Student: The target is a 3'-5' exonuclease from Alphaproteobacteria: MTLYLDTETTGLRPPHDDLVEVALIDARGERLIDEVCRPAERWMRSGWPEAQGIHGIAPEHVADARPADAVRADVADLVAGEDLVIYNARFDLGFFESQLPIASAHCAMLAAERFFAWYKWPKLIEAAGWIGYDWDAAGNPPHRAAGDALAARAVWQHMCAHGWPGGPHVARPGA

The starting minibinder is: QRISPPTERQRERNEEMFKMMKKVMKAYKSEYEEAKKNGSEEDLEELAEEMEDFFGFMAENNEDDELVLEFLQLFEELAR

In silico complex, binder last:
Amino acid sequence: MTLYLDTETTGLRPPHDDLVEVALIDARGERLIDEVCRPAERWMRSGWPEAQGIHGIAPEHVADARPADAVRADVADLVAGEDLVIYNARFDLGFFESQLPIASAHCAMLAAERFFAWYKWPKLIEAAGWIGYDWDAAGNPPHRAAGDALAARAVWQHMCAHGWPGGPHVARPGA
Amino acid sequence: QRISPPTERQRERNEEMFKMMKKVMKAYKSEYEEAKKNGSEEDLEELAEEMEDFFGFMAENNEDDELVLEFLQLFEELAR
């Protein structure tokens, strides 16, 4: 089964930075996980103002949320033996310090680059635009994990319906 | 294919992404200098892998030639 993951984080450096939101979506668009989470305590003290400017999630929004480690464990349980598709997979997978027990991981961003013959790594909003994805009709808040995971799913499913064979696969340490 | 100009919302997010990239570059520079000073070969190898991946990300999203050149200089230092 193919599952779709997106995250919001405190910054761009796994494992230094940590998770503040996780979405896990199945092939039918059902949300298996859709929640903010509480990052490691040092981040609760410092905040993450640059990342907050991107996704809008503030420390007070996650103060009473489940710890990021608990959400990571649930992701691992749900993806075990499954195929995982992520927009810019190398980035998001880095926030799962223990490798996920998945069958394979595919990068939708690199797939879109090749499928659409684009001159650079396309942003999710660009790829979604090429397939005519209607963000408003889907009811998805922009730059939040569930909305972005659903859009990545739509991009991936469009490419596969039009002959994309899968991949490119993301290198993973051990299994 | 024509690239549409970014919306005001996209411009604001692009600015925040650029700030994060600069912060990451400063962190790599500082950590590299510390690892070199301490003689930690394991830390240098780990940093080199991270910096190479980050350089690829920056080159694909090249927003500031000065930042890219600074990072290239650090990358060349690692190749020694």
């Amino acid at each position: 089964m193919t599952l779709y993951l997106d995250t919001e984080t405190t910054g761009l450096r796994p494992p230094h930075d940590d998770l503040v939101e996780v979405a896990l979506i199945d092939a039918r668009g059902e949300r298996l996980i859709d929640e903010v989470c509480r990052p490691a305590e040092r981040w609760m003290r410092s905040g993450w103002p640059e990342a907050q400017g991107i996704h809008g999630i503030a420390p007070e929004h996650v103060a009473d949320a489940r710890p990021a480690d608990a959400v990571r464990a649930d992701v691992a349980d749900l993806v075990a033996g499954e195929d995982l598709v992520i927009y810019n997979a190398r980035f998001d997978l880095g926030f799962f310090e223990s490798q996920l027990p998945i069958a394979s991981a595919h990068c939708a961003m690199l797939a879109a680059e090749r499928f659409f013959a684009w001159y650079k790594w396309p942003k999710l909003i660009e790829a979604a635009g090429w397939i005519g994805y209607d963000w408003d009709a889907a009811g998805n808040p922009p730059h939040r994990a569930a909305g972005d995971a659903l859009a990545a799913r739509a991009v991936w499913q469009h490419m596969c319906a039009h002959g994309w064979p899968g991949g490119p696969h993301v290198a993973r340490p051990g299994a | 294919q024509r690239i549409s100009p970014p919306t005001e919302r996209q411009r604001e997010r692009n600015e925040e992404m650029f700030k994060m990239m600069k912060k990451v570059m400063k962190a790599y520079k500082s950590e590299y200098e510390e690892a070199k000073k301490n003689g930690s070969e394991e830390d240098l190898e780990e940093l080199a892998e991270e910096m190479e991946d980050f350089f690829g990300f920056m080159a694909e999203n090249n927003e500031d030639d000065e930042l890219v050149l600074e990072f290239l200089q650090l990358f060349e230092e690692l190749a020694r």

Tutor: Every structure and effect on binding here comes from a computer model's assessment of the interface, not from measurement.

Student: What happens with binder Gln1 to Pro and Asp53 to Phe? Loop residue Gln1 has no stable contact, while Asp53, in helix 2, forms a salt bridge with target Arg90.

Tutor: The pair ranks better and becomes the template. Pro1 rests against target Phe116 and Trp130, and Phe53 lies against Arg90. Added nonpolar contact may outweigh the lost salt bridge, though neither mutation can be credited alone.

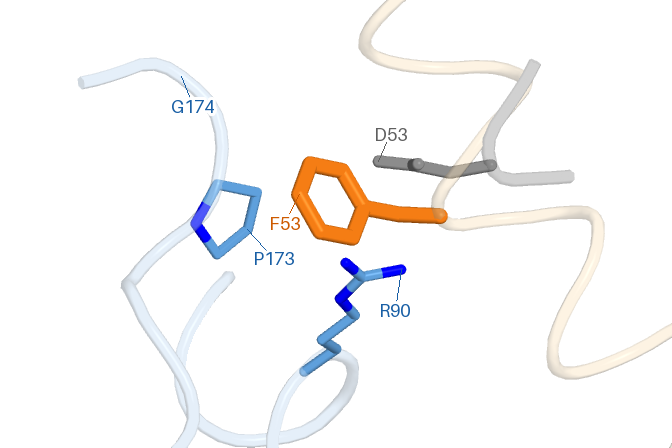
Asp53 to Phe near target Arg90, with the old side chain gray, the new one orange and target residues blue. Each close-up shows one of several predicted models, with close polar atoms joined by dashes; the text follows the consensus of the predictions, so the two can differ.

Student: What about binder Glu50 to Ile and Phe53 to Met? Glu50 pairs with target Arg13 and hydrogen-bonds to His16, while Phe53 touches Arg90.

Tutor: This scores far below the template, with no reliable binding arrangement. Isoleucine cannot keep those polar bonds, and methionine lacks the flat ring, so either could be responsible.

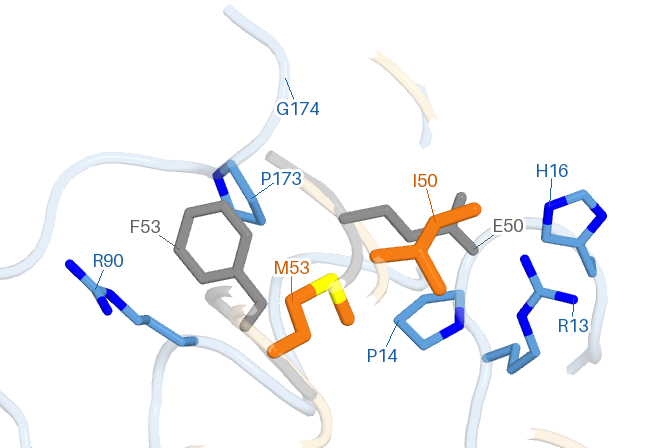
Glu50 to Ile and Phe53 to Met, overlaid on the template's pose near target Arg13, His16 and Arg90.

Student: Next come binder Ile3 to Leu, Lys23 to Arg, Val24 to Ile and Glu31 to Arg. Ile3 touches target Trp118 and Glu126. In helix 1, Lys23 pairs with target Glu50, Val24 touches target Arg13, and Glu31 forms a salt bridge with it.

Tutor: The predicted loss is large, and the binder's placement becomes uncertain. The charge reversal at 31 is the likeliest cause, since it would repel target Arg13, but it is not isolated.

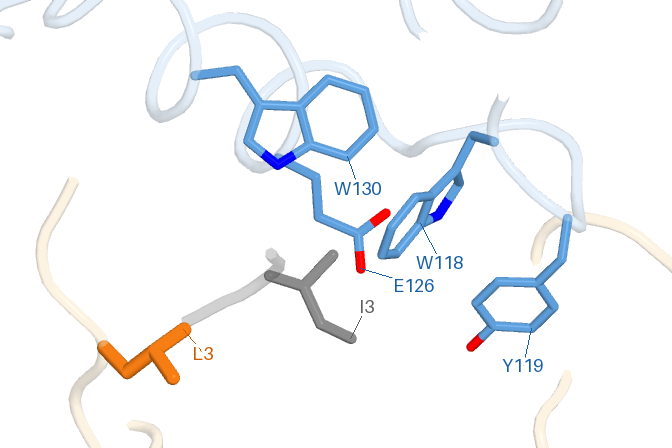
Ile3 to Leu, overlaid on the template's pose near target Trp118 and Glu126.

Student: And binder Ala27 to Glu with Glu60 to Gln? Ala27 only grazes target Arg13. Glu60, in helix 2, hydrogen-bonds to target Asn88 and touches Met109 and Lys123.

Tutor: Together they rank far better, giving a new template. Glu27 forms a salt bridge with target Arg13. Gln60 hydrogen-bonds through its backbone to target Lys120, and also bonds to the backbone of Trp121 and Pro122. Unlike a carboxylate, its amide can donate hydrogen bonds to backbone carbonyls, which may explain part of the gain.

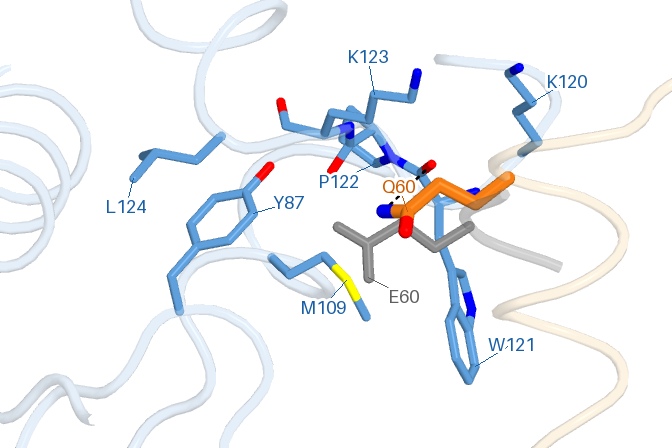
Glu60 to Gln beside target Lys120, Trp121, Pro122 and Lys123.

Student: How do binder Pro1 to Ala and Gln60 to Val fare? Pro1 now touches target Trp118 and Trp130, and Gln60 holds that Lys120 to Lys123 loop.

Tutor: They are predicted to impair binding greatly. Ala1 makes no lasting contact, and Val60 merely touches target Trp121, without the hydrogen bonds. Both sites probably contribute.

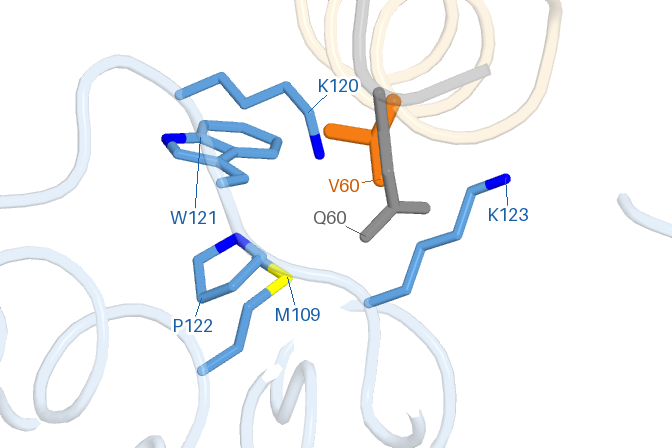
Gln60 to Val beside target Lys120, Trp121 and Pro122.

Student: Consider binder Met20 to Arg, Val24 to Ile, Glu27 to Ile and Phe53 to Trp. Met20, in helix 1, nestles among target Gly11, Leu12, Glu50, Ala51 and Ile54. Val24 touches target Leu12 and Arg13, Glu27 pairs with that arginine, and Phe53 meets target Asn88, Arg90, Phe91 and Trp121.

Tutor: This ranks far worse, and the model cannot settle on a complex. Plausible causes include a charge in a largely nonpolar site, a lost salt bridge and crowding.

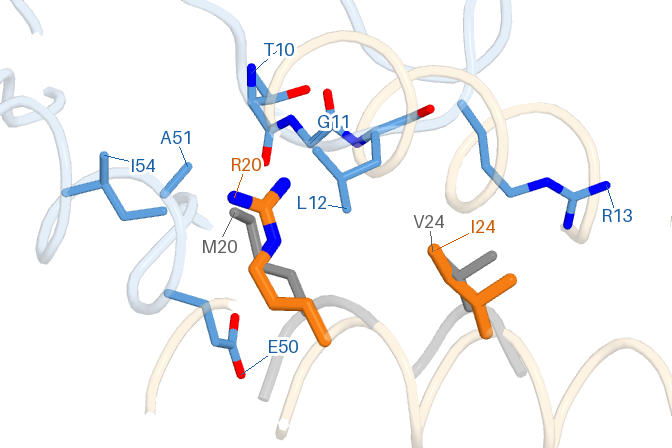
Met20 to Arg and Val24 to Ile, overlaid on the template's pose near target Leu12, Arg13 and Ile54.

Student: What of binder Ser4 to Ile and Glu49 to Asp? Loop residue Ser4 has no consistent partner, and Glu49, in helix 2, hydrogen-bonds through its backbone to target Arg90.

Tutor: This step is a predicted gain and becomes the template. Ile4 lies against target Glu126, Gly129 and Trp130, while Asp49 forms a salt bridge with Arg90. Either the added nonpolar surface or the charge pairing could help.

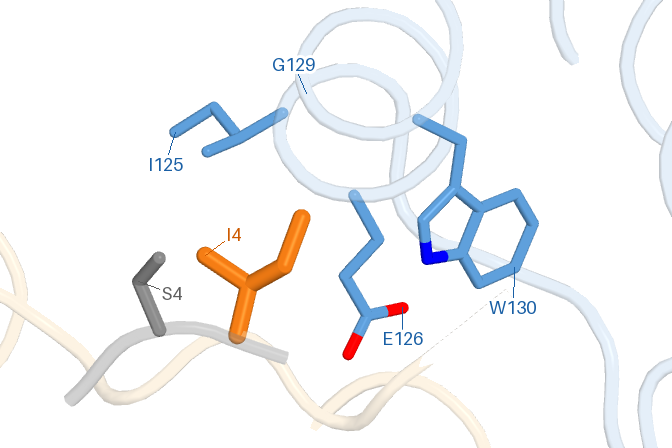
Ser4 to Ile beside target Glu126, Gly129 and Trp130.

Student: And binder Gln60 to Trp with Glu63 to Thr? Gln60 bonds to the target's Lys120 loop, while Glu63, itself in a loop, brushes target Tyr119 and Lys120.

Tutor: The variant scores below the template. Trp60 leans on target Lys120 without the hydrogen bonds, and Thr63 has no stable contact. Bulk seems a poor substitute for the amide's bonding.

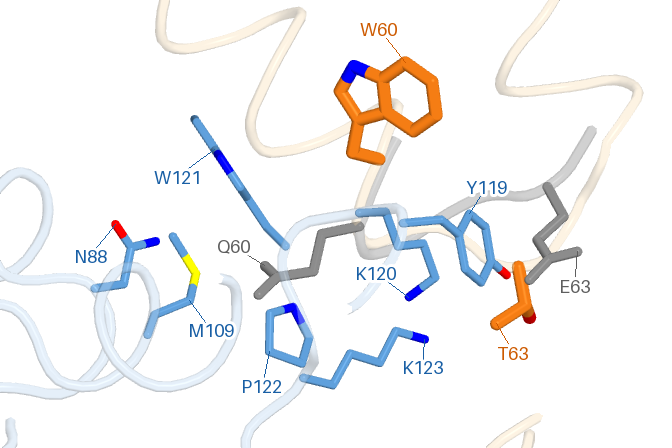
Gln60 to Trp and Glu63 to Thr near target Tyr119, Lys120 and Trp121.

Student: What about binder Met20 to Leu and Phe57 to Met? Met20 touches target Gly11, Leu12, Glu50 and Ala51, and Phe57, in helix 2, touches target Leu12 and Phe91.

Tutor: The pair is predicted to be neutral, so the template stays. Leu20 keeps target Leu12 and Glu50, and Met57 meets Phe91 and Trp121. These sites appear to tolerate some exchange of nonpolar side chains.

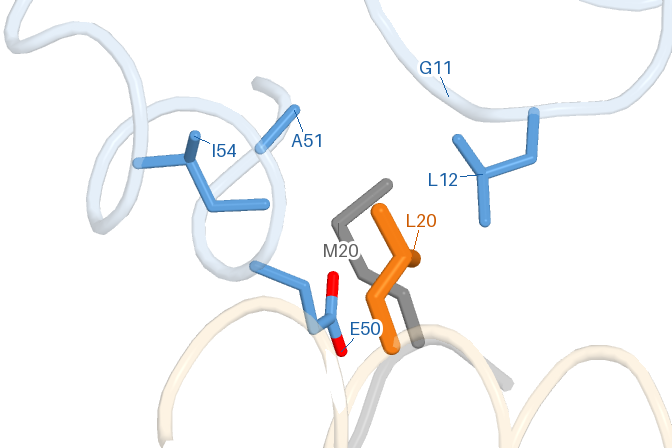
Met20 to Leu near target Gly11, Leu12, Glu50 and Ala51.

Student: Then binder Arg2 to Ala and Tyr28 to Gln? Arg2 hydrogen-bonds through its backbone to target Trp130, and Tyr28, in helix 1, lies against target Arg13.

Tutor: They rank worse. Ala2 only skims target Trp118 and Trp130, and Gln28 hardly reaches target Arg13. Looser contact at either site could explain the drop.

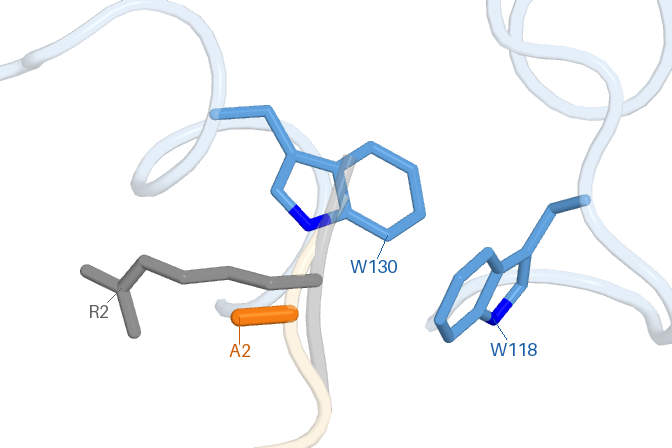
Arg2 to Ala beside target Trp118 and Trp130.

Student: How about binder Glu16 to Trp and Glu31 to Ala? Glu16, in helix 1, touches target Gly53 and Ile54, and Glu31 pairs with target Arg13.

Tutor: The prediction is strongly deleterious, with no trustworthy placement. Alanine cannot form the salt bridge, and tryptophan may be too bulky against that target helix.

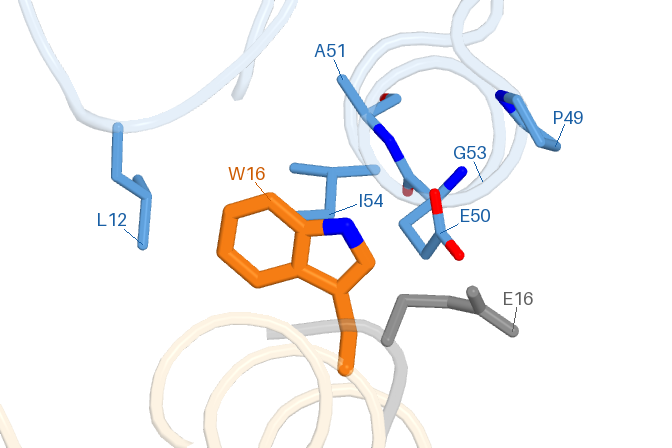
Glu16 to Trp, overlaid on the template's pose near target Gly53 and Ile54.

Student: And binder Met20 to Asn with Gln60 to Met? Met20 sits by target Leu12, and Gln60 bonds to the target backbone at Pro122.

Tutor: This falls far below the template, leaving the complex poorly defined. Each swap probably mismatches its site, putting a polar group on nonpolar surface at 20 and removing the hydrogen-bonding amide at 60.

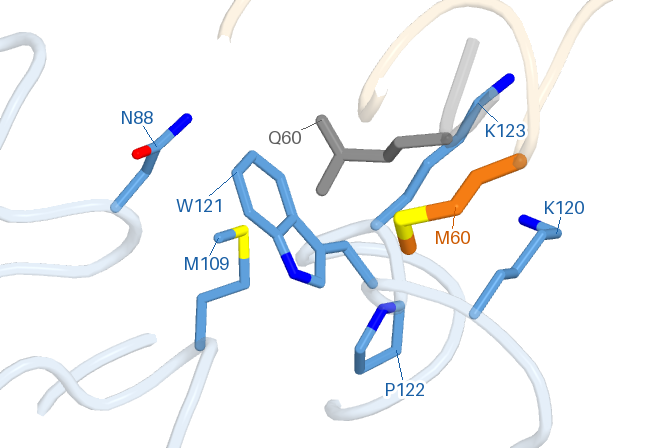
Gln60 to Met, overlaid on the template's pose near target Trp121, Pro122 and Lys123.

Student: What about binder Glu27 to Gln and Gln60 to Arg? Glu27 pairs with target Arg13, and Gln60 engages target Lys120 through Lys123.

Tutor: That brings a large predicted loss. Gln27 hydrogen-bonds to target Arg13 without the charge pairing, and Arg60 only touches target Trp121. Arginine can donate hydrogen bonds, but may be too long here, or unwelcome near the target's lysines.

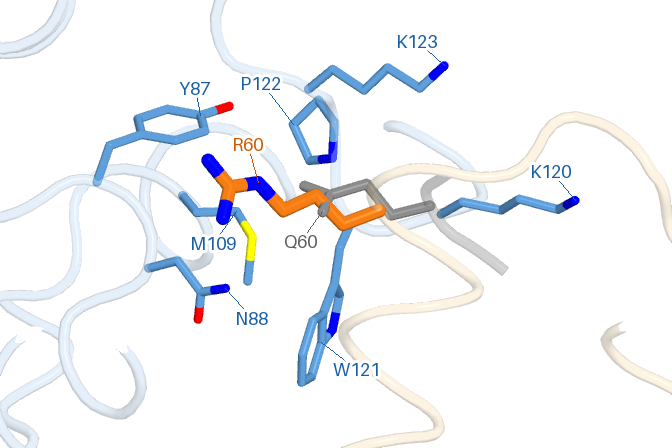
Gln60 to Arg beside target Lys120, Trp121 and Lys123.

Student: And binder Glu27 to Asp with Glu31 to Lys? Both glutamates form salt bridges with target Arg13.

Tutor: The result ranks far worse. Asp27 keeps its bridge, but Lys31 finds no partner, and binder Glu50 also loses its bridge to target Arg13. A positive charge probably disrupts this acidic cluster.

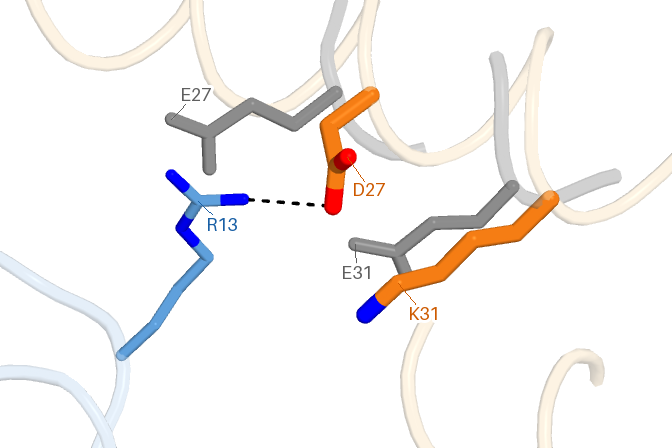
Glu27 to Asp and Glu31 to Lys around target Arg13.

Student: Now take binder Gln10 to Glu, Glu16 to Ala, Tyr28 to Leu and Gly56 to Lys. In helix 1, Gln10 touches target Ile125, Glu16 touches target Gly53 and Ile54, and Tyr28 touches target Arg13. In helix 2, Gly56 grazes target Trp121.

Tutor: The set is predicted to improve binding and becomes the template. Glu10 adds a hydrogen bond to target His143, and Lys56 lies against Trp121. Ala16 still touches target Ile54, and Leu28 target Arg13. The added contacts may explain the gain, but no mutation is isolated.

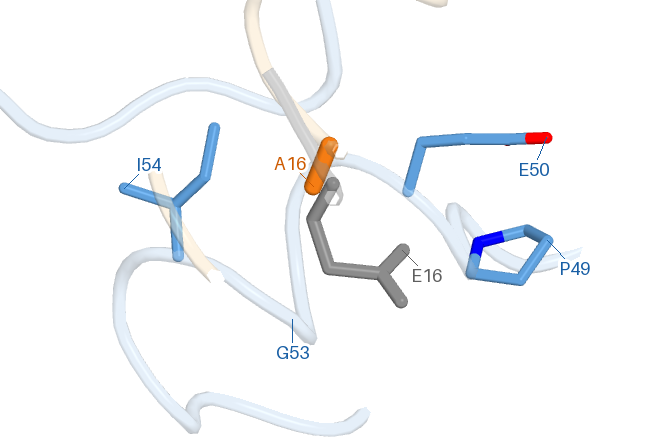
Glu16 to Ala beside target Gly53 and Ile54.

Student: What do binder Arg2 to Pro and Glu31 to Asp do? Arg2's backbone bonds to target Trp130, and Glu31 pairs with target Arg13.

Tutor: They score below the template. Both interactions survive, so the contacts at these positions do not explain it. Elsewhere, binder Asn14 loses its hydrogen bond to target Lys123, perhaps through a small shift.

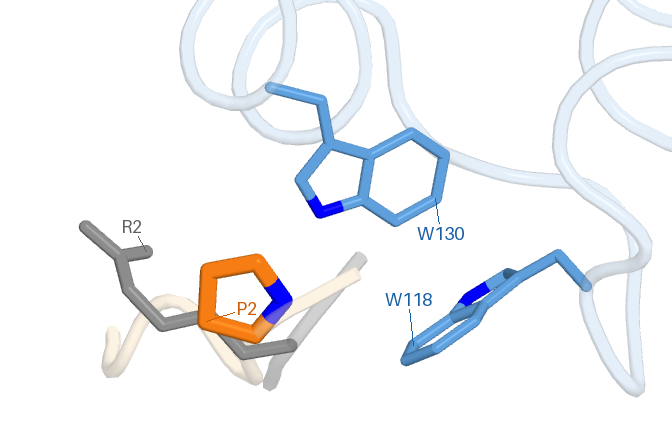
Arg2 to Pro beside target Trp118 and Trp130.

Student: And binder Ile3 to Glu with Glu12 to Arg? Ile3 touches target Trp118, while Glu12, in helix 1, has no regular contact.

Tutor: These are predicted to be deleterious. Glu3 keeps target Trp118 and hydrogen-bonds to Tyr119, but sits near Glu126, where repulsion may outweigh the new bond. Binder Arg12 makes no lasting contact.

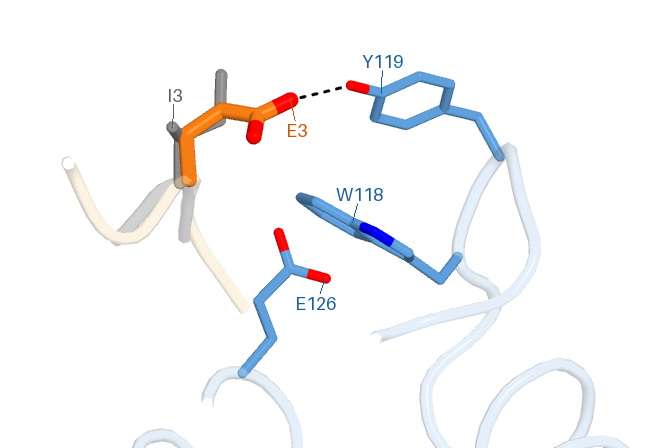
Ile3 to Glu beside target Trp118, Tyr119 and Glu126.

Student: What about binder Val24 to Thr and Phe71 to Leu? Val24 touches target Leu12 and Arg13, and Phe71, in helix 3, has no stable target contact.

Tutor: The pair ranks worse. Thr24 keeps target Arg13 but loses Leu12, perhaps because a hydroxyl suits that nonpolar neighbor poorly. Leu71 does not engage the target, though it could alter the binder's own packing.

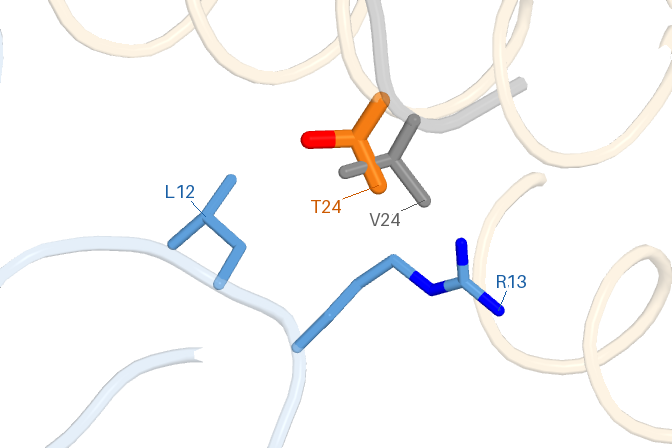
Val24 to Thr beside target Leu12 and Arg13.

Student: Which design is best overall?

Tutor: The template from the step that introduces Glu10, Ala16, Leu28 and Lys56. It also carries Pro1, Ile4, Glu27, Asp49, Phe53 and Gln60, and ranks far above the start, with a confidently predicted interface.

Its sequence is: PRIIPPTERERERNEAMFKMMKKVMKELKSEYEEAKKNGSEEDLEELADEMEFFFKFMAQNNEDDELVLEFLQLFEELAR

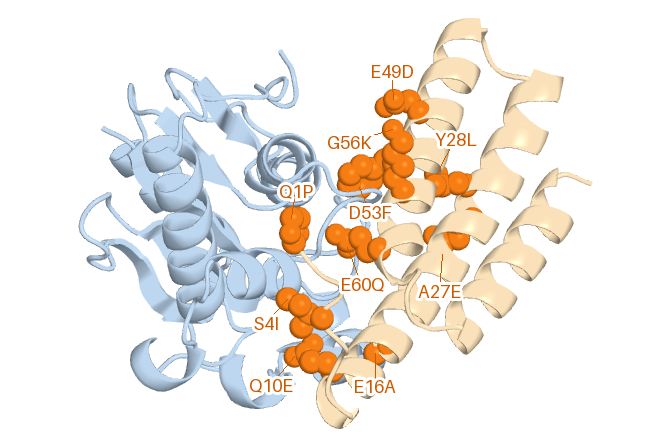
The whole final complex, with the target pale blue, the binder pale orange and side chains that differ from the start as orange spheres.

Student: So what does this target want from a binder?

Tutor: The predictions favor acids around target Arg13, supplied by binder Glu27, Glu31 and Glu50, with Asp49 facing target Arg90. They favor glutamine at binder position 60, bonding to the backbone of the target's Lys120 loop. Nonpolar side chains suit the other main sites: binder Pro1, Ile3 and Ile4 near target Trp118 and Trp130, Met20 and Val24 against target Leu12, and Phe53 between target Arg90, Phe91 and Trp121.

Since every step combines mutations, individual causes remain inferences. Still, the predictions argue against removing or reversing the charges around target Arg13, replacing binder Gln60, putting polar groups at binder positions 20 or 24, or adding an acid beside target Glu126.